# Edits to a minibinder against CcmA

The target was the bacterial cell shape determination protein CcmA.

Target sequence: MSMFSKEVGSKPEVRSAAAPVESALSIIATGMRITGDVETSGVLKVDGEINGSITGARQVLLGRGATVRGNVTAADVVIGGHVEGSVAALDRLELQATATIAGDIETRSIIVLEGARINGRVKMTDVAAVRSEPLRIARA

Starting binder sequence: GKIIKEIQLSKNLKMIFYEPEDPKDPYAPAILKNEKTGEEQRLEFIWPKGKKPPPEEYFKNANQ

Predicted structure:
Amino acid sequence: MSMFSKEVGSKPEVRSAAAPVESALSIIATGMRITGDVETSGVLKVDGEINGSITGARQVLLGRGATVRGNVTAADVVIGGHVEGSVAALDRLELQATATIAGDIETRSIIVLEGARINGRVKMTDVAAVRSEPLRIARA
Amino acid sequence: GKIIKEIQLSKNLKMIFYEPEDPKDPYAPAILKNEKTGEEQRLEFIWPKGKKPPPEEYFKNANQ
Repeated sequence: MSMFSKEVGSKPEVRSAAAPVESALSIIATGMRITGDVETSGVLKVDGEINGSITGARQVLLGRGATVRGNVTAADVVIGGHVEGSVAALDRLELQATATIAGDIETRSIIVLEGARINGRVKMTDVAAVRSEPLRIARA
Repeated sequence: GKIIKEIQLSKNLKMIFYEPEDPKDPYAPAILKNEKTGEEQRLEFIWPKGKKPPPEEYFKNANQ
């Protein structure tokens, strides 16, 4: 009976925290339509349609043809498409010239390119990564 | 209303902040104005320190 098994396993050598080099990239292509929530820890590129919320992402990139009906939460968000719902960009939000947002925004830093349209309230935060309750209801 | 701050966001894009009508309102009215087309969009802002408009560092002004 071989006691010196092979399964040295070595699982323990997970130096894991070797600083994650880069986040995984997930792509919702043009023509895709998702009903439901999308949760990821990395980068999400959206060129299609999502009816639901996006959570957990480090970065969300909404292309010019993208539509999201629901809430978007990520550390960095770049919007070239349309969002109906709230956007919580914990560190940074960039609205490209083609962006339209109908809903509330919460972010520490905002870049607005000429042409972007915003219909809603904007809450600026002072801390690096504060996420909390949904934004308040607009008066309109 | 009274203008309390203006921030030039880019060559043709300006954000104008106004004093809220209700001093207790945590939101301040703002207009996002395209100076090239004259188009205006109405927004409301909440700042980290309550009712005052945020410092300009929250808006990148040379990063177009």

All structures and binding outcomes described here were computed, and none was measured.

## The pairing strand and its flanking residues

With the binder edits L13->G, R42->M and E44->N, predicted binding went down sharply from the starting design. The mutant could not be placed reliably on the target. Before, L13 had rested against target V112 and E114, R42 had grazed target I118, and E44 had formed salt bridges with target R121 and R139. Losing a hydrophobic side chain and a complementary charge could both have mattered.

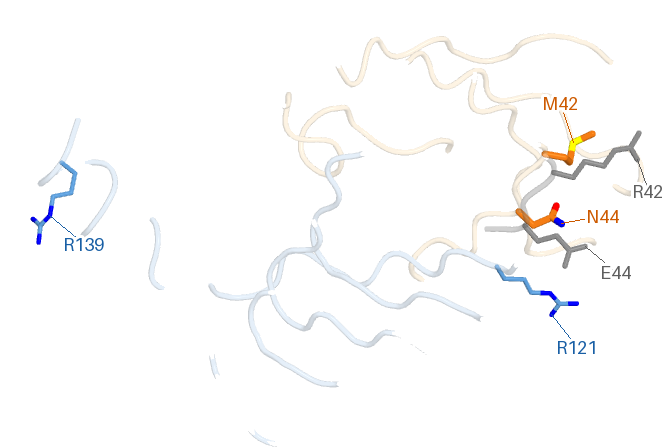
E44->N and R42->M, with old side chains in gray, new ones in orange, and target R121 and R139 in blue. These views use one predicted model apiece and draw its polar contacts as dashes; only those that persist from model to model count as bonds in the text.

For Y27->F, I46->S and A62->V, the predicted effect on binding was favorable. F27 still lay against target R121 but lacked tyrosine's hydrogen bond. S46 kept the backbone hydrogen bonds to target V122 and M124 while giving up contact with target K123, and V62 had no steady partner. These contacts did not explain the gain. The mutant became the best design so far, and all its edits were carried forward.

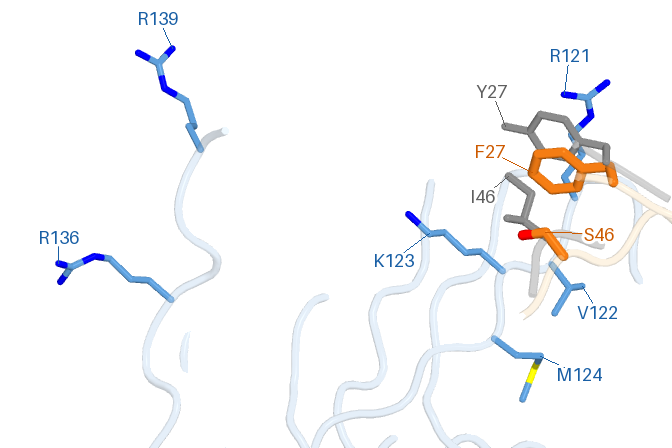
I46->S and Y27->F, shown with target R121, V122, K123 and M124.

When it came to L13->F, E44->I and K51->I, modelled binding got worse. F13 spread across target residues V112 to G115. However, I44 lost the salt bridge to target R121, though its backbone stayed paired, and I51 lost the one to target D126. The missing charge pairs probably outweighed any benefit from the larger ring.

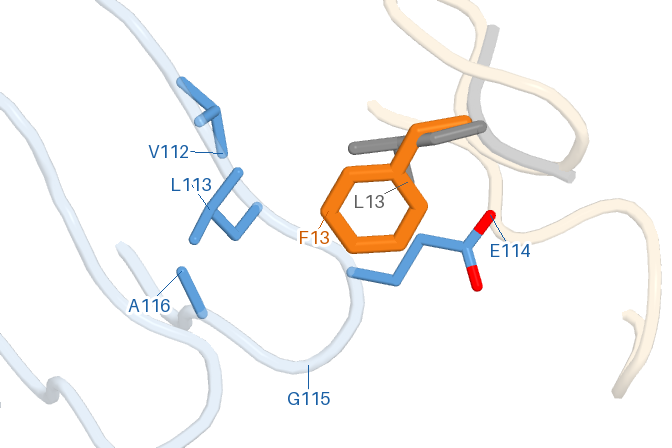
L13->F beside the target stretch from V112 to A116.

Under K11->E, E44->Q and F45->D, predicted binding fell steeply, and no dependable complex emerged. F45 had covered the hydrophobic target residues V122 and M124, where a charged aspartate would be costly to bury. Glutamine also lacked the charge that had paired E44 with target R121, and E11 put an acid where lysine had brushed target E114.

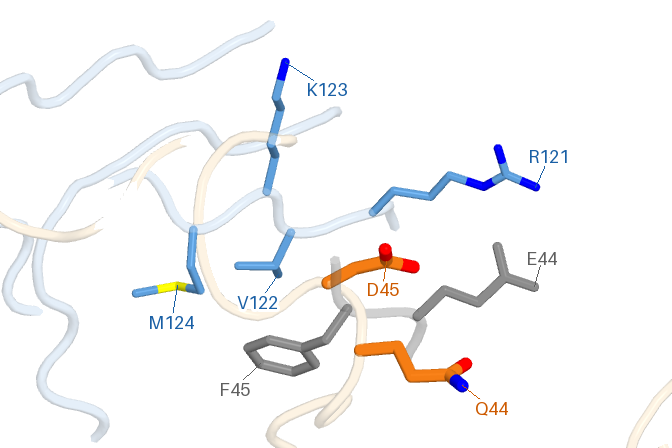
E44->Q and F45->D, overlaid on the earlier design's pose, with target R121 to M124.

## The loops around target D126 and R121

The computed effect of G50->D, P53->E and E57->R on binding was strongly favorable. E57 had only skimmed target S109, whereas R57 formed a salt bridge with target D126. D50 sat near that same acid, a like-charge pairing, and position 53 had no steady contact before or after. The new bridge was the likeliest contributor, although it was not tested alone. All three edits were kept in the new best design so far.

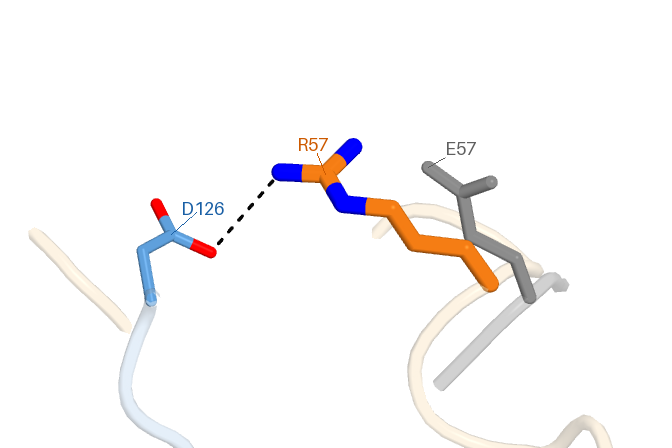
E57->R, shown with target D126.

As for F27->Y, D50->G and V62->A, each a return to the starting residue, predicted binding got worse. Y27 lay against target R121 as F27 had, and G50 removed the like charge near target D126. V62, which by now rested on target R92, gave way to an alanine that only grazed target I111 and L113. That lost packing may have contributed.

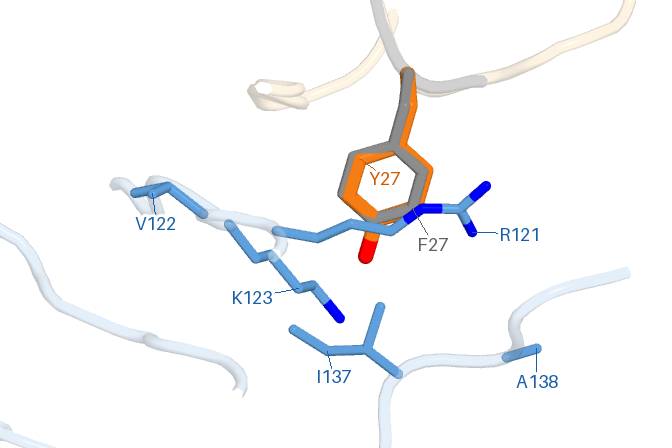
F27->Y near target R121, V122 and K123.

With F27->Y, E39->R and P48->D, predicted binding went down a long way. Y27 retained contact with target R121. R39 replaced a salt bridge to target R117 with a like-charge approach, and D48 brought an acid close to target D126, where proline had packed. The loop may have missed proline's fit and rigidity, but the edits' effects could not be separated.

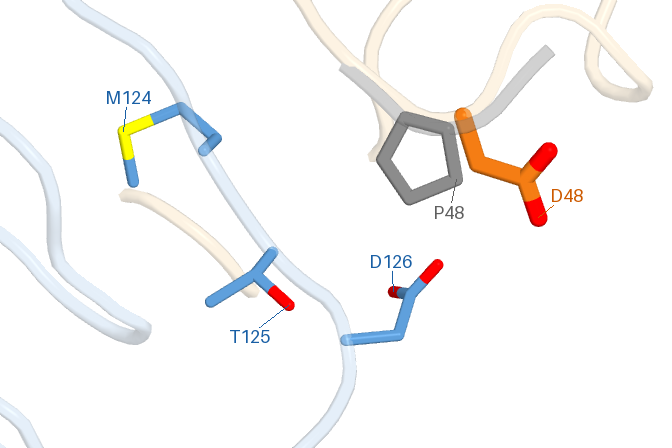
P48->D alongside target M124, T125 and D126.

For F27->Y, F59->Y and V62->A, the modelled effect on binding was strongly unfavorable. Y27 again stayed on target R121, and A62 traded target R92 for L113. Y59 kept its contact with target I110 and also reached M124. The drop exceeded that of the earlier mutant sharing F27->Y and V62->A, suggesting that a hydroxyl at 59 suited this hydrophobic patch poorly, although the two also differed at position 50.

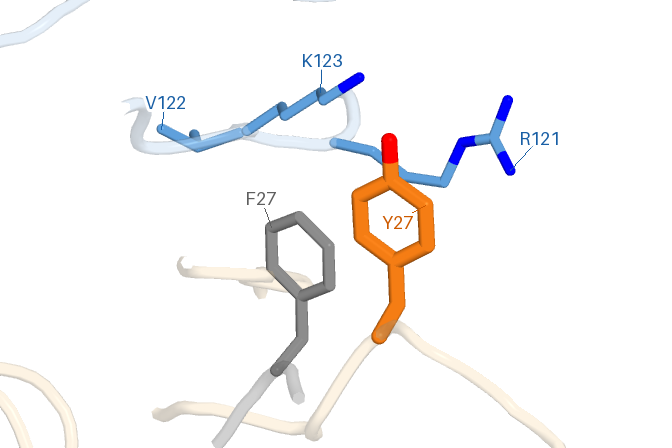
F27->Y with the target segment R121 to K123.

When it came to L13->N, S46->Q and P48->F, predicted binding got much worse. N13 exchanged packing against target V112 for a hydrogen bond to its backbone, Q46 reached target K123, and F48 spread over target R108 and M124 to D126. Meanwhile, binder K51 and R57 lost their salt bridges to target D126. The added contacts seemed to come at the expense of the loop's arrangement.

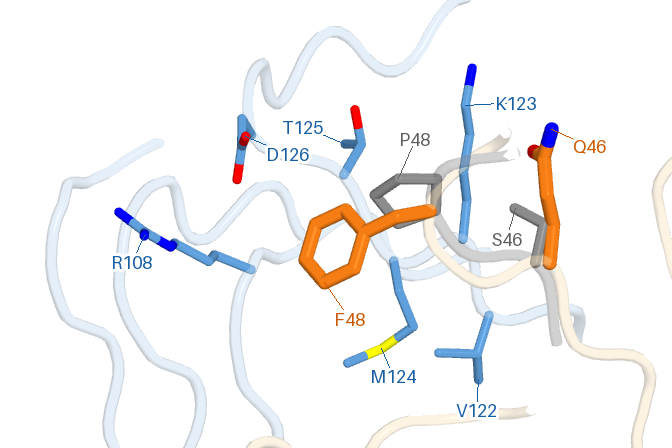
P48->F and S46->Q, with the old binder overlaid on the new pose, near target R108 and V122 to D126.

## The hydrophobic face and its rim

Following L32->I, E39->D and F45->Y, computed binding dropped sharply. Position 32 remained marginal to the interface, and D39 preserved the salt bridge to target R117. Y45 only grazed target V122, where F45 had covered both V122 and M124, and binder L43 shifted from target I118 to V122. The added hydroxyl was plausibly a poor match for this nonpolar surface.

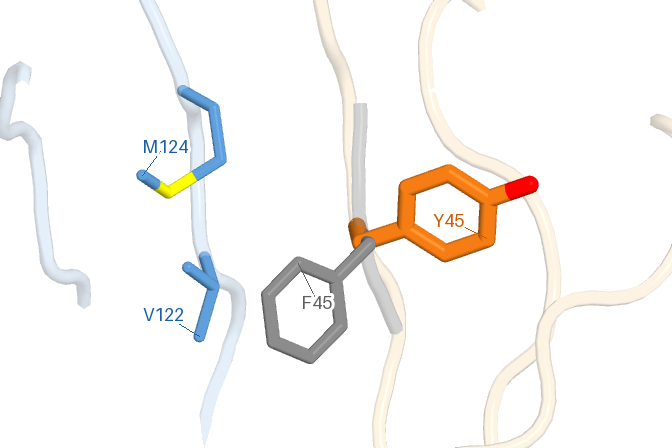
F45->Y, shown with target V122 and M124.

The predicted effect of K51->Y, F59->V and K60->M on binding was highly unfavorable. Y51 gave up the salt bridge to target D126, and the smaller V59 scarcely reached target I110. M60 exchanged a hydrogen bond to target S109 for backbone pairing with I110 and contact with I111, which apparently did not make up for the lost charge and ring.

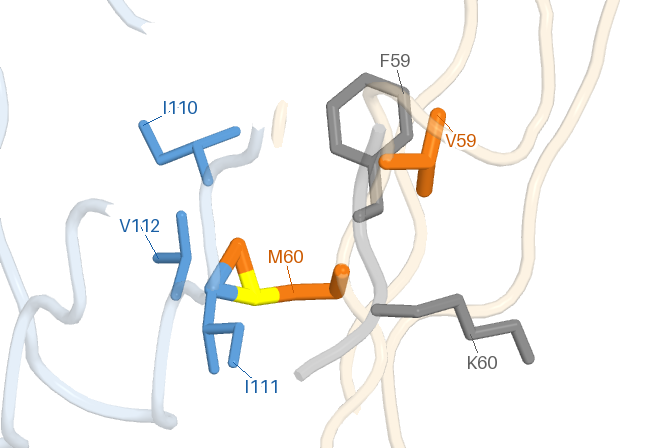
K60->M and F59->V, with the old binder overlaid on the new pose, beside target I110, I111 and V112.

As for F27->L, Q41->H and F45->Q, modelled binding got far worse, and the mutant had no reliable bound position. F27 had leaned on target R121, and Q41 had hydrogen-bonded to the backbone of target A116 and I118, a geometry histidine might not reproduce. Q45 offered a polar group in place of the ring covering target V122 and M124, another plausible cost.

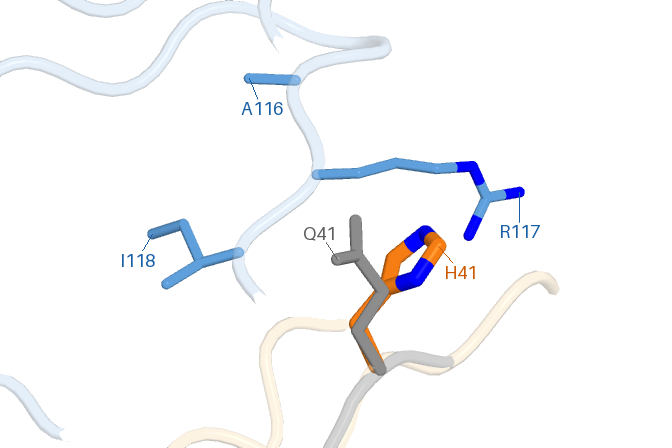
Q41->H, overlaid on the earlier design's pose, with target A116, R117 and I118.

With L9->Y, S10->H and N12->H, predicted binding went down steeply. Y9, in place of a scarcely engaged leucine, hydrogen-bonded to the backbone of target I110 and V112 and lay against I111 and V112. H10 made only glancing contacts. H12 lost the hydrogen bond to target E114, and binder L13 came off target V112, so the bulkier residues may have displaced useful interactions.

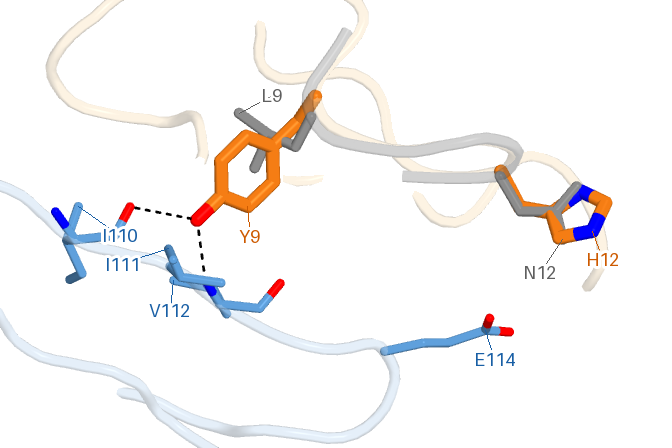
L9->Y and N12->H near target I110, I111, V112 and E114.

For L43->M, F59->D and N61->W, the computed effect on binding was strongly unfavorable. No trustworthy complex was obtained. The original residues had rested on target I118, I110 and I111, respectively. An aspartate facing isoleucine was the clearest chemical mismatch, although the flexible methionine or bulky tryptophan could also have contributed.

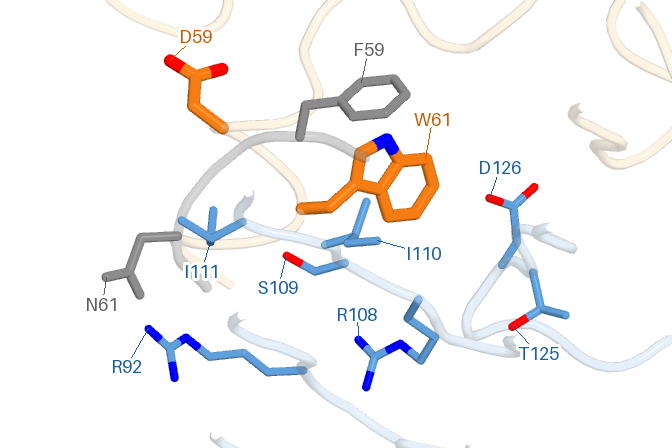
N61->W and F59->D, overlaid on the earlier design's pose, with target R92 and R108 to I111.

## The binder's C-terminal loop and neighbouring strands

When it came to N34->L, R57->N and Y58->F, predicted binding got worse. L34 settled against target E114, and F58 kept its backbone pairing with target I110 while packing more widely, including along T107 to I110. However, target D126 lost both the salt bridge from R57 and the hydrogen bond from Y58. Broader packing appeared not to replace these polar interactions.

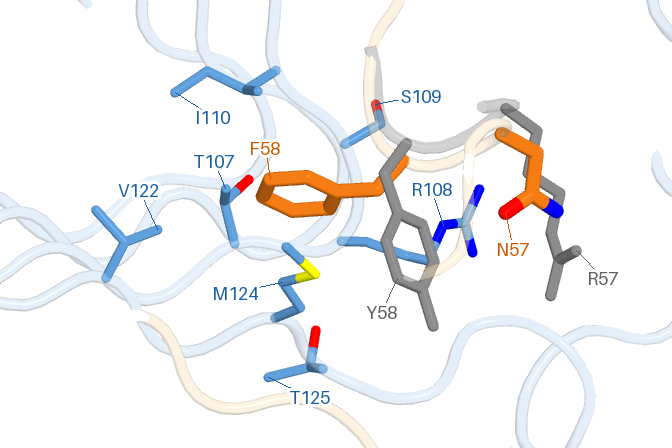
Y58->F and R57->N, shown with target T107 to I110, V122 and M124.

Under P26->E, E39->R and K60->S, predicted binding stayed about where it was. E26 just reached target K123, while S60 hydrogen-bonded to target S109 and touched I111. R39 turned the salt bridge with target R117 into a like-charge pairing, so that bridge was either dispensable or offset by the other edits. The mutant was not carried forward.

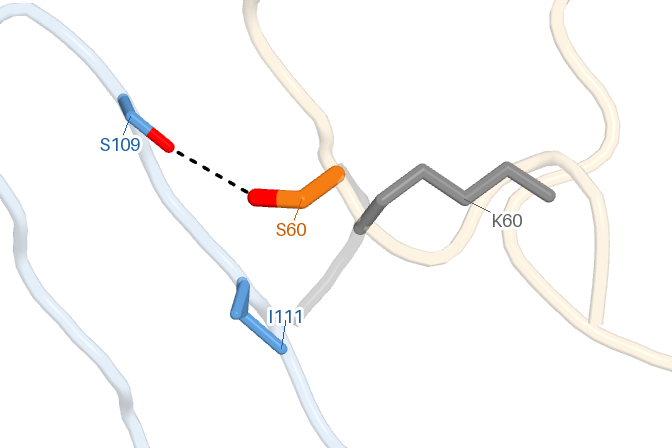
K60->S beside target S109 and I111.

The modelled effect of L43->F, F45->Y and R57->Q on binding was highly unfavorable. F43 reached target V122 as well as I118, and Y45 this time stayed on target V122 and M124. Q57 lost the salt bridge to target D126. That loss and a hydroxyl on the hydrophobic face were both plausible causes.

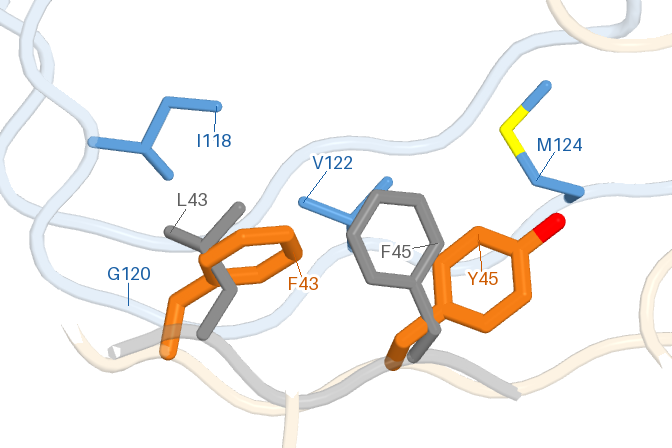
L43->F and F45->Y with target I118, G120, V122 and M124.

As for L13->F, P48->H and K60->F, computed binding got much worse. F13 again extended over target V112 to G115, and H48 stayed against target D126. F60 lost the hydrogen bond to target S109 and only brushed I110. The contacts did not readily explain so large a drop, though removing proline may have loosened the loop.

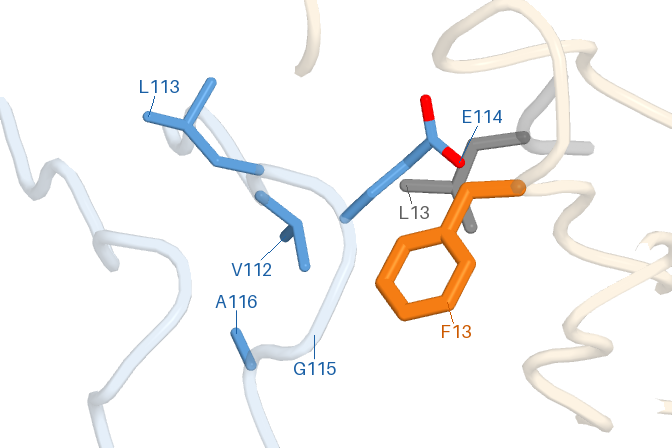
L13->F, shown with target residues V112 to A116.

With L32->F, Y58->L and V62->N, predicted binding fell sharply. F32 gained firmer contact with target V112. L58 kept its backbone pairing with target I110 and contact with M124, but lost the hydrogen bond to target D126, and binder K51 lost its salt bridge there too. N62 left target R92. Poorer anchoring of the loop was a likely explanation.

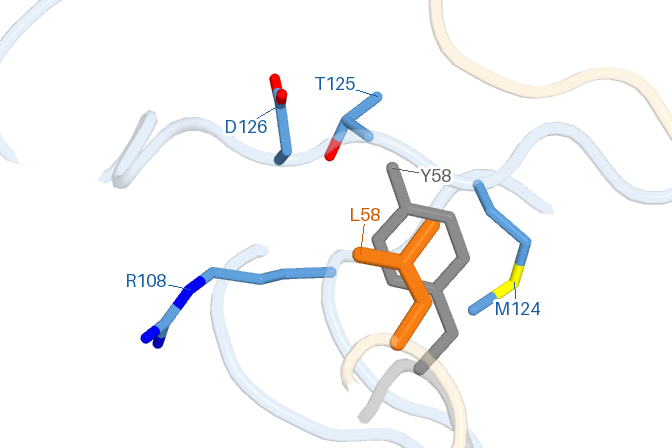
Y58->L near target R108, M124, T125 and D126.

## The whole interface

The best design overall carried Y27->F, I46->S, G50->D, P53->E, E57->R and A62->V. It was predicted to bind far better than the starting design, with a confidently modelled interface.

Final binder sequence: GKIIKEIQLSKNLKMIFYEPEDPKDPFAPAILKNEKTGEEQRLEFSWPKDKKEPPERYFKNVNQ

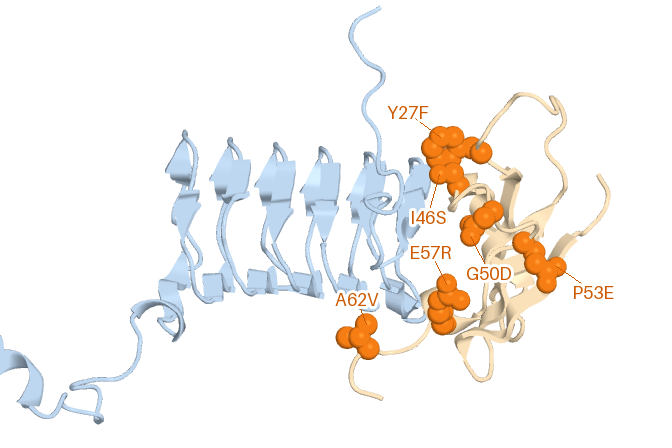
The final complex, with the target in pale blue, the binder in pale orange, and side chains that differ from the start as orange spheres.

Because edits always came in groups, the preferences at single positions remained inferences. The predictions favored a binder strand whose backbone paired with target V122 and M124 through positions 44 and 46, with a small serine sufficient at 46. Beside it they favored nonpolar side chains: F45 on target V122 and M124, F59 on target I110, L43 on target I118 and L13 on target V112. At the rim, F27 and V62 rested against target R121 and R92, respectively.

Among polar contacts, the predictions favored surrounding target D126 with positive charges at 51 and 57 and a tyrosine hydroxyl at 58, with proline retained at 48. They also favored keeping an acid at 44 for target R121, glutamine at 41 for the backbone of target A116 and I118, and asparagine at 12 for target E114. The charge at 39 appeared more negotiable.

The changes to avoid, by these predictions, were polar or charged groups at 45 and 59, even a tyrosine hydroxyl, along with replacing P48 and adding bulk at the expense of existing salt bridges and hydrogen bonds.